Biochemist: The target is a bacterial polyketide cyclase: MATLRREIPVAAGAASVWQKLRDFGAVHTKVAPGFLTDLKMDKGDRILTFFNGMVARERLVTSDDETCRLVYSVVEGQASHYNAAVQVFPEGDGSRMVWTIDLLPNELAPAIGGMMDEAVKVMRKVLAE

The starting binder is a nanobody: DVQLVESGGGLVQPGGSLRLSCAASGFTSSIKLMGWFRQAPGKEREFIGAINLDLDVRFYAVSEWGRFTISRDNSKNTLYLQMNSLRPEDTAVYYCAAHRRRVTKRRNDFDYWGQGTLVTVSS

Modelled complex:
């Protein structure tokens, strides 16, 4: 069982960060531009293109404005199970974004964790704008 | 208009480490992505990892996260590949690649390629 967790401090208020995260079809412009270079919606899923041309399909599971929590799954990939949750909490003058991914098989965890760490470099900057 | 020259290949024992270099010259200001690939005899060229130079973000093949690290020296227009915990299966010709756009048209389809440097991992 592999669970990955990142707690990301963001120099912007939780409401501001959530407004960017909740826009499911705009992650490539409002959240991680440049790491993600394109997005197309297909039957409610977002089909993402990374900067090296690789593609992933992400399915919305839930979006809860009251708790500032977005849940999505990655489908059609190497994982047999992949559920991701992002939740935003107020913290001081800014916020704390908690990103949790539960995945199988366990062997994918180093790669997915590495991708999370690289994406965070862009997300911290862009979400604070 | 862009030339890439790899160096640092050679013979290394299993479990060892090696650092490859890629010197870029010519119109290097136009380069947005750089990457490393390898090709073992009789196999297709295989992606190792890439870096978006503007964002300083990296993306590695699933099997290579943790063992291999891409870095650079902007003052020398040089890209590095640090390879650790090498195995005989890592024996291949290693290629540096560069791309003028922030995304390739096809997965890992880069504009410019070096001539390669041979890495042999053997007892």
């Amino acid at each position: 069982m592999a669970t990955l967790r990142r707690e990301i401090p963001v120099a912007a208020g939780a409401a501001s960060v959530w407004q960017k995260l909740r826009d499911f079809g705009a992650v490539h412009t409002k959240v991680a531009p440049g790491f993600l270079t394109d997005l197309k919606m297909d039957k409610g899923d977002r089909i993402l293109t990374f900067f090296n041309g690789m593609v992933a399909r992400e399915r919305l599971v839930t979006s809860d404005d009251e708790t500032c929590r977005l849940v999505y799954s990655v489908v059609e990939g190497q994982a047999s199970h992949y559920n991701a949750a992002v939740q935003v909490f107020p913290e001081g003058d800014g916020s704390r974004m908690v990103w949790t991914i539960d995945l199988l098989p366990n062997e994918l965890a180093p790669a997915i964790g590495g991708m999370m760490d690289e994406a965070v470099k862009v997300m911290r900057k862009v979400l604070a704008e | 208009d862009v030339q890439l020259v790899e160096s640092g290949g050679g013979l290394v024992q299993p479990g060892g480490s090696l650092r490859l270099s890629c010197a870029a010259s010519g119109f290097t200001s136009s380069i947005k992505l750089m990457g490393w690939f390898r090709q073992a005899p009789g196999k297709e060229r295989e992606f190792i990892g890439a870096i978006n130079l503007d964002l300083d973000v990296r993306f590695y093949a699933v099997s290579e996260w943790g063992r291999f690290t891409i870095s650079r020296d902007n003052s020398k227009n040089t890209l590095y590949l640090q390879m650790n915990s090498l195995r005989p299966e890592d024996t291949a010709v290693y290629y540096c690649a560069a791309h003028r756009r922030r995304v390739t048209k096809r997965r890992n389809d880069f504009d410019y390629w070096g001539q390669g440097t041979l890495v042999t991992v053997s007892s």

Where do they meet?

Structural biologist: Numbering sequentially along each chain, the site spans the target's F50 to M54, a patch around G34 and F35, and a helix carrying M115, E118 and K121. The binder's CDR loops gather around F51, while its framework residues V62 and W65 lie against the helix. All structures and binding changes here are computed, not measured.

Biochemist: In the binder's CDR1, L33 rests on target F51. Should I expect L33->R to leave binding intact?

Structural biologist: No, the prediction changes for the worse. The binder sits differently, with the arginine against target G34. A charged side chain probably suits F51's ring less well than leucine does.

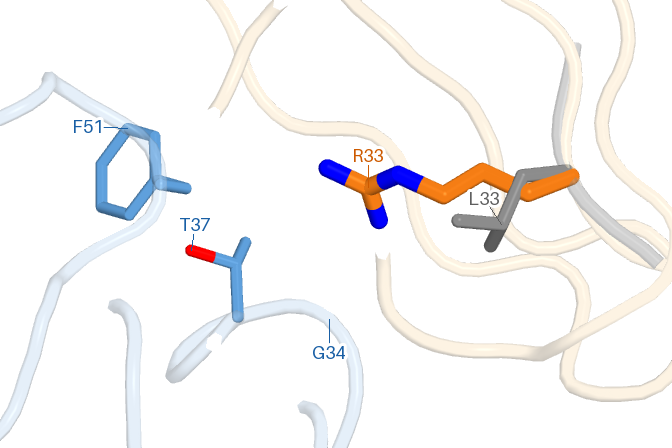
L33->R, with the old binder laid onto the new pose, shows the old side chain in gray, the new in orange, and target G34, T37 and F51 in blue. The close-ups each come from a single predicted structure, whose polar contacts are dashed; the text goes by what most predictions agree on, which may be fewer bonds.

Biochemist: Another candidate pairs L33->I with R107->P in CDR3, where the arginine touches target G53 and M54. Is it predicted to bind better or worse than the start?

Structural biologist: Better, so it becomes the current lead. I33 keeps target F51 and P107 touches G53, although binder V103 loses F51 and T104 loses its hydrogen bond to target N52. Neither mutation can be credited alone.

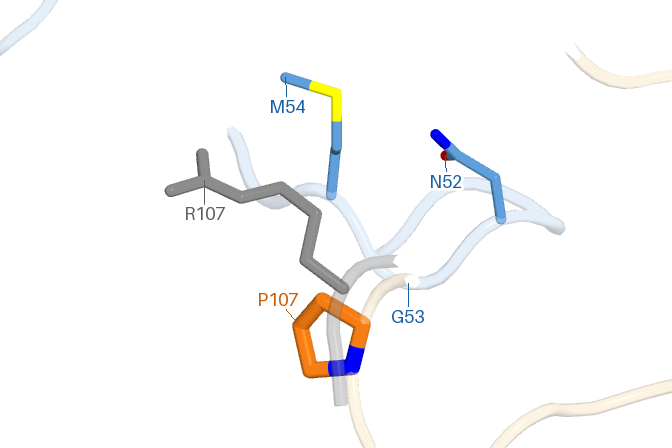
R107->P is shown with target N52, G53 and M54.

Biochemist: In the current lead's CDR2, V57 contacts target F35, F51, E118 and K121. Does V57->Q bring stronger predicted binding?

Structural biologist: No, predicted binding weakens greatly, and the binder cannot be placed reliably. A longer, polar side chain probably fits poorly beside two phenylalanines.

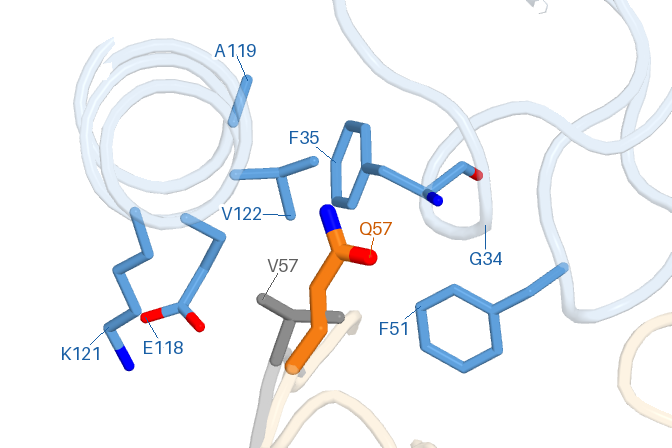
V57->Q is overlaid on the earlier pose near target F35, F51, E118 and K121.

Biochemist: Binder R58 has a backbone hydrogen bond to target E118 and lies near the similarly charged K121. Does R58->A tighten or loosen the modelled complex?

Structural biologist: It loosens it substantially, leaving no dependable arrangement. The contacts don't explain this, since alanine could keep a backbone bond and would remove the charge repulsion.

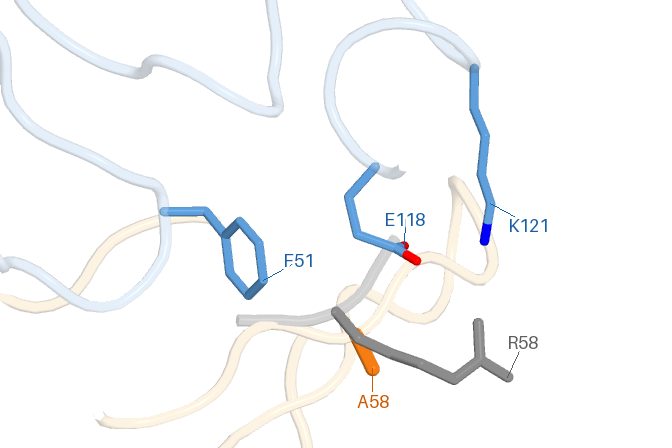
R58->A is overlaid on the earlier pose near target F51, E118 and K121.

Biochemist: Binder I33 sits against target F51. Does I33->N strengthen the predicted hold?

Structural biologist: No, predicted binding gets weaker. Asparagine only grazes F51. Together with the arginine result, that suggests this position needs a hydrophobic side chain.

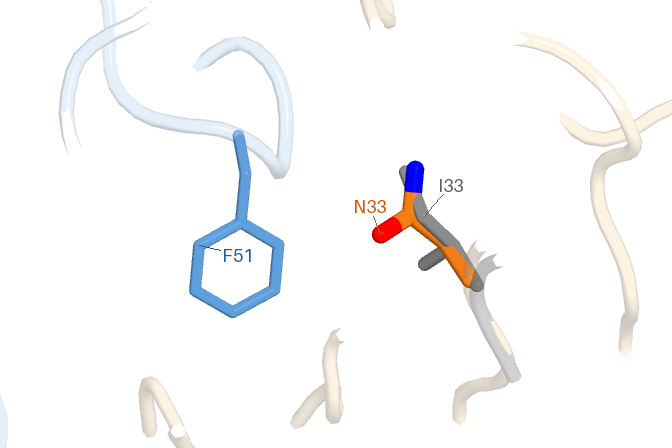
I33->N is shown with target F51.

Biochemist: Binder N108 in CDR3 shares a backbone-to-backbone hydrogen bond with target N52. Does N108->E raise, lower or preserve computed binding?

Structural biologist: It lowers it sharply, and the model settles on no clear complex. Glutamate's charge or length may disturb the close approach of the two backbones.

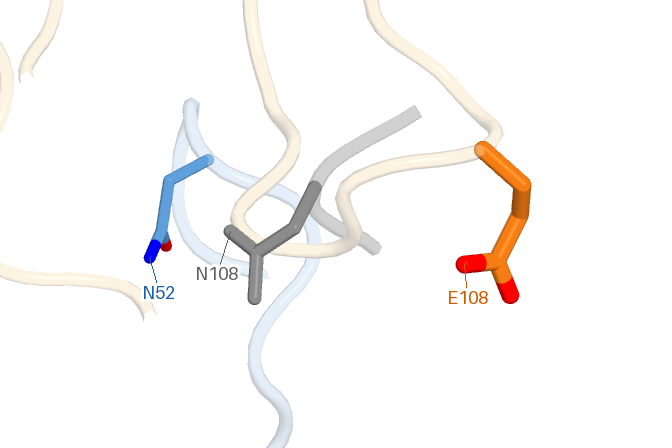
N108->E is overlaid on the earlier pose near target N52.

Biochemist: Binder L55 in CDR2 lies on target G34. Should I expect L55->R to change binding?

Structural biologist: Yes, the prediction is much worse, with no trustworthy placement. Glycine lets a neighbor lie close against the backbone, which may suit leucine better than a charged group that needs water.

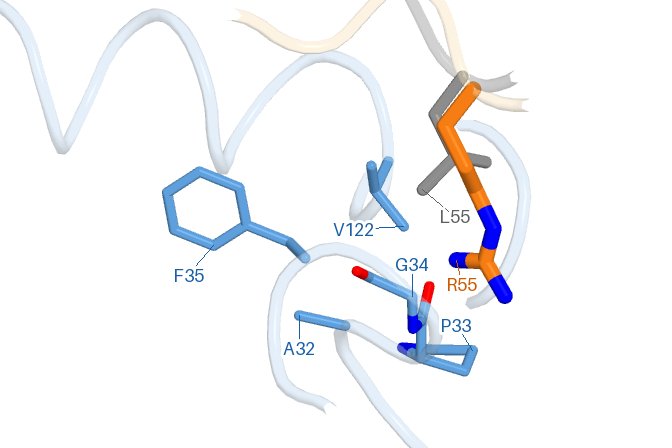
L55->R is overlaid on the earlier pose near target P33, G34, F35 and V122.

Biochemist: Binder A50 skims target F51 and N52, and binder I51 skims F51. If I ordered A50->I with I51->W, should I expect better or worse binding?

Structural biologist: Far worse, by prediction, and no convincing complex forms. The added bulk may crowd the base of CDR2, but either mutation could be responsible.

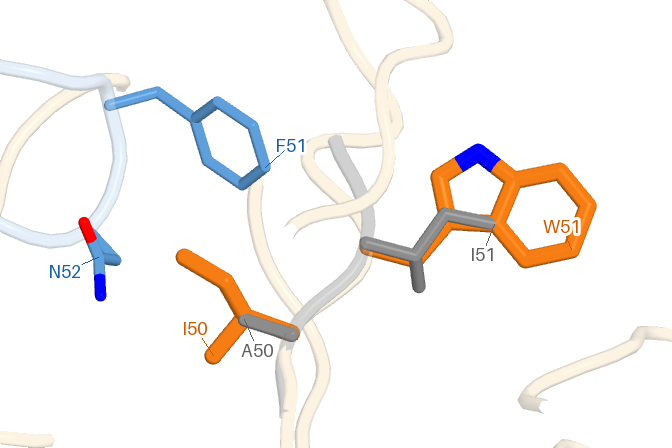
A50->I and I51->W are overlaid on the earlier pose near target F51 and N52.

Biochemist: Binder T104 in CDR3 leans on target N52. Does T104->L give stronger predicted binding than the current lead?

Structural biologist: Yes, stronger binding is predicted, and this candidate takes over. Leucine keeps the N52 contact and gains a backbone-to-backbone hydrogen bond with target F51. The side chain may help indirectly, by settling the loop where the backbones can pair.

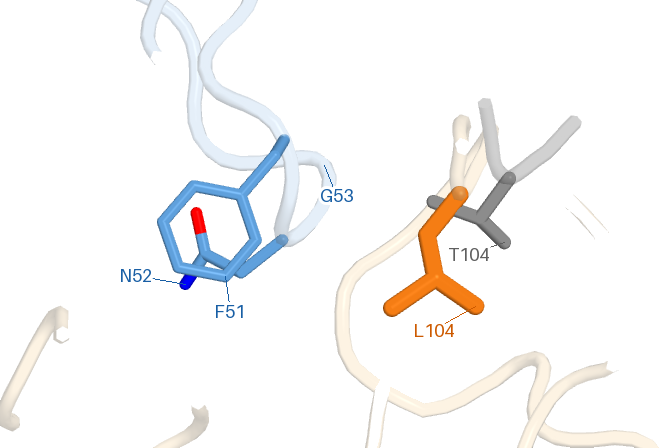
T104->L is shown with target F51, N52 and G53.

Biochemist: Binder F59 in CDR2 nestles among target F50, F51, N52, M54 and M115. Does F59->Y tighten or loosen the modelled complex?

Structural biologist: Neither appreciably, so F59 stays. Tyrosine keeps the same partners, while binder A50 gains target F51 and binder F47 loses target N52. The shared aromatic ring probably does the work.

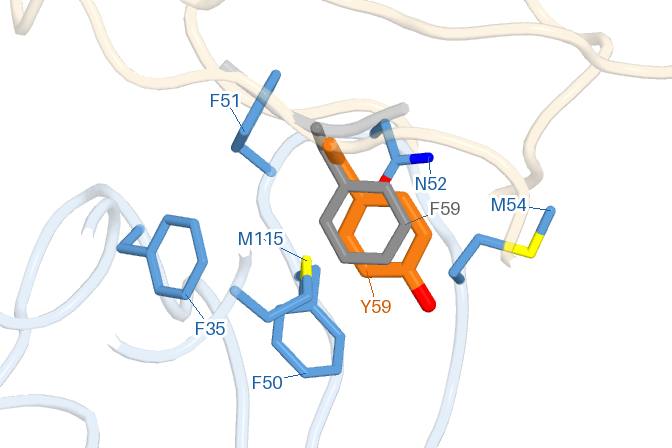
F59->Y is shown with target F35, F50, F51, N52, M54 and M115.

Biochemist: Back at binder L55, on target G34, does L55->I strengthen the predicted hold?

Structural biologist: No, predicted binding stays roughly where it is, and the current lead keeps leucine. Isoleucine still covers G34. The binder's own N52 gains a hydrogen bond to G34's backbone and its F59 reaches target F35, without net benefit. Either aliphatic side chain seems adequate.

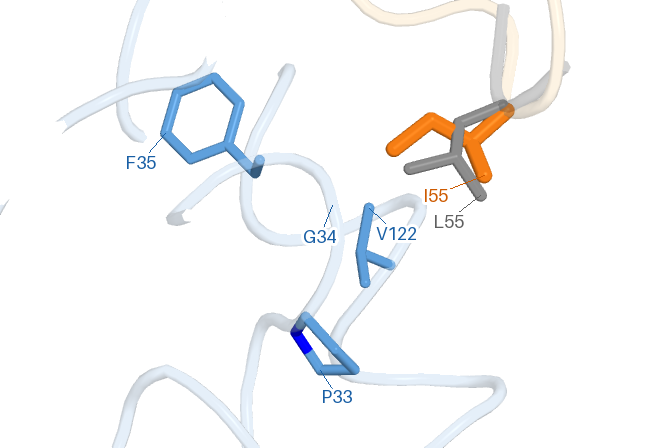
L55->I is shown with target P33, G34, F35 and V122.

Biochemist: At that same G34 contact, does L55->D raise, lower or preserve computed binding?

Structural biologist: It lowers it greatly. Aspartate leaves G34 and just brushes target V122. Binder D56 also loses its backbone hydrogen bond to target K121, and binder V57 loses F51. As with arginine, charge seems unwelcome here, and the disruption appears to spread along CDR2.

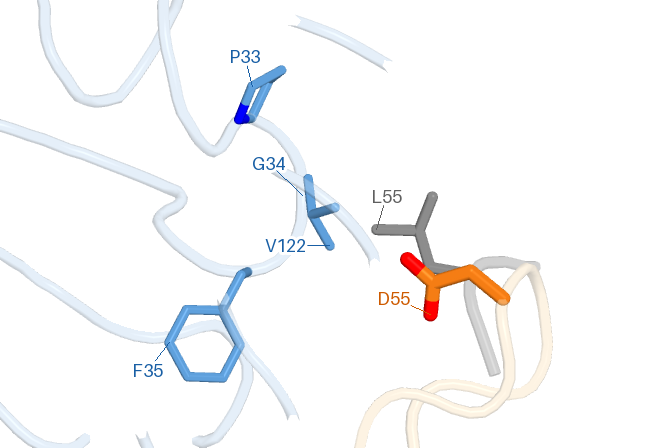
L55->D is shown with target P33, G34, F35 and V122.

Biochemist: Binder V57 now touches target F35, F51 and K121. Should I expect V57->R to leave binding intact?

Structural biologist: No, expect a large change for the worse, with the binder's position uncertain. Like glutamine, arginine is probably too long and polar here, and K121 may also repel it.

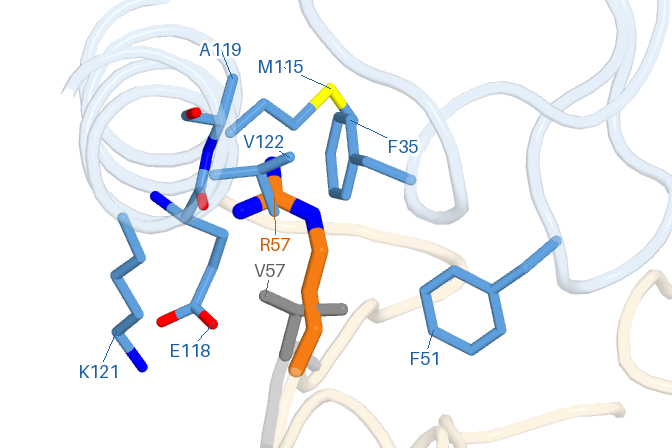
V57->R is overlaid on the earlier pose near target F35, F51, E118 and K121.

Biochemist: Binder L104 touches target N52 and bonds to F51's backbone. Is L104->F predicted to bind better or worse?

Structural biologist: Much worse. Phenylalanine keeps both contacts and adds a backbone bond to target G53, and binder V103 regains F51. However, binder F47 loses target N52, and P107 loses G53 and M54. The larger ring may displace its neighbors, costing more than the extra bond provides.

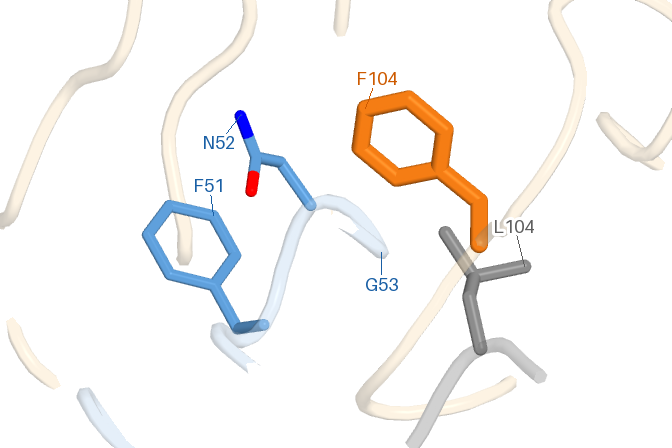
L104->F is shown with target F51, N52 and G53.

Biochemist: Binder V103 in CDR3 rests on target T37. Does V103->G bring stronger predicted binding?

Structural biologist: Yes, predicted binding strengthens, making this the current lead. Glycine hardly reaches target T37 or F51, so the contacts don't explain the gain. Its backbone freedom might help the loop settle.

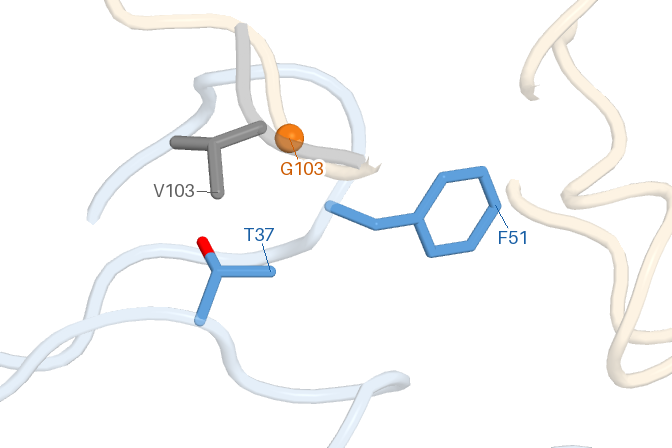
V103->G is shown with target T37 and F51.

Biochemist: Binder R58 still has its backbone bond to target E118, near K121, while R106 in CDR3 grazes target N52 and G53. Do R58->T and R106->F together tighten or loosen the modelled complex?

Structural biologist: They loosen it severely, and no reliable placement emerges. That echoes the alanine result at position 58, though R106->F could contribute too.

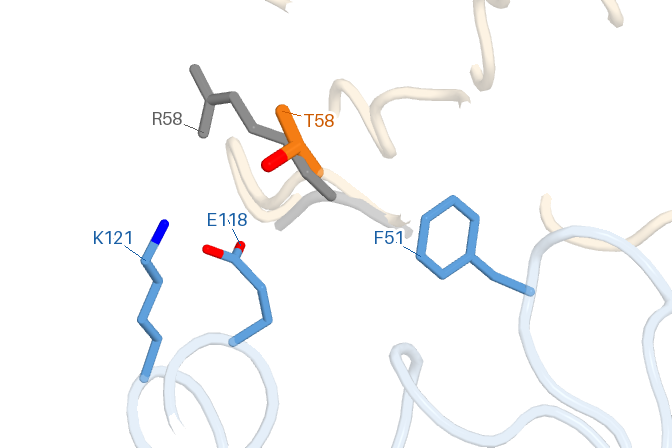
R58->T is overlaid on the earlier pose near target F51, E118 and K121.

Biochemist: Which candidate comes out best overall?

Structural biologist: The one carrying L33->I, V103->G, T104->L and R107->P. Its interface is confidently modelled, and it is predicted to bind far better than the start: DVQLVESGGGLVQPGGSLRLSCAASGFTSSIKIMGWFRQAPGKEREFIGAINLDLDVRFYAVSEWGRFTISRDNSKNTLYLQMNSLRPEDTAVYYCAAHRRRGLKRPNDFDYWGQGTLVTVSS

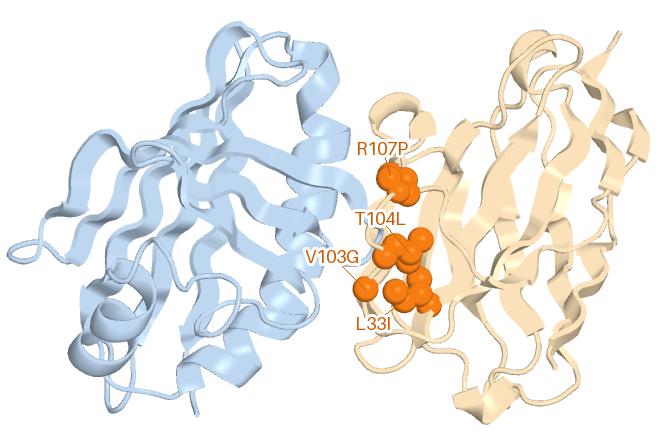
The final complex shows the target in pale blue and the binder in pale orange, with side chains that differ from the start as orange spheres.

Biochemist: So what does this target want from a binder?

Structural biologist: The predictions favor hydrophobic cover around target F51: an aliphatic residue at binder position 33, compact valine at 57, and phenylalanine or tyrosine at 59. Leucine or isoleucine at 55 suits target G34. Binder F47, N52, V62 and W65 also make contacts, though no candidate tests them.

Backbone hydrogen bonds link binder D56, R58 and L104 to target K121, E118 and F51, respectively. In CDR3, the predictions favor glycine at 103 and leucine at 104, with proline at 107 supported only alongside I33.

They argue for keeping binder R58 and N108, and for avoiding polar or charged residues at 33 and 57, either charge at 55, phenylalanine at 104, and combined bulk at 50 and 51.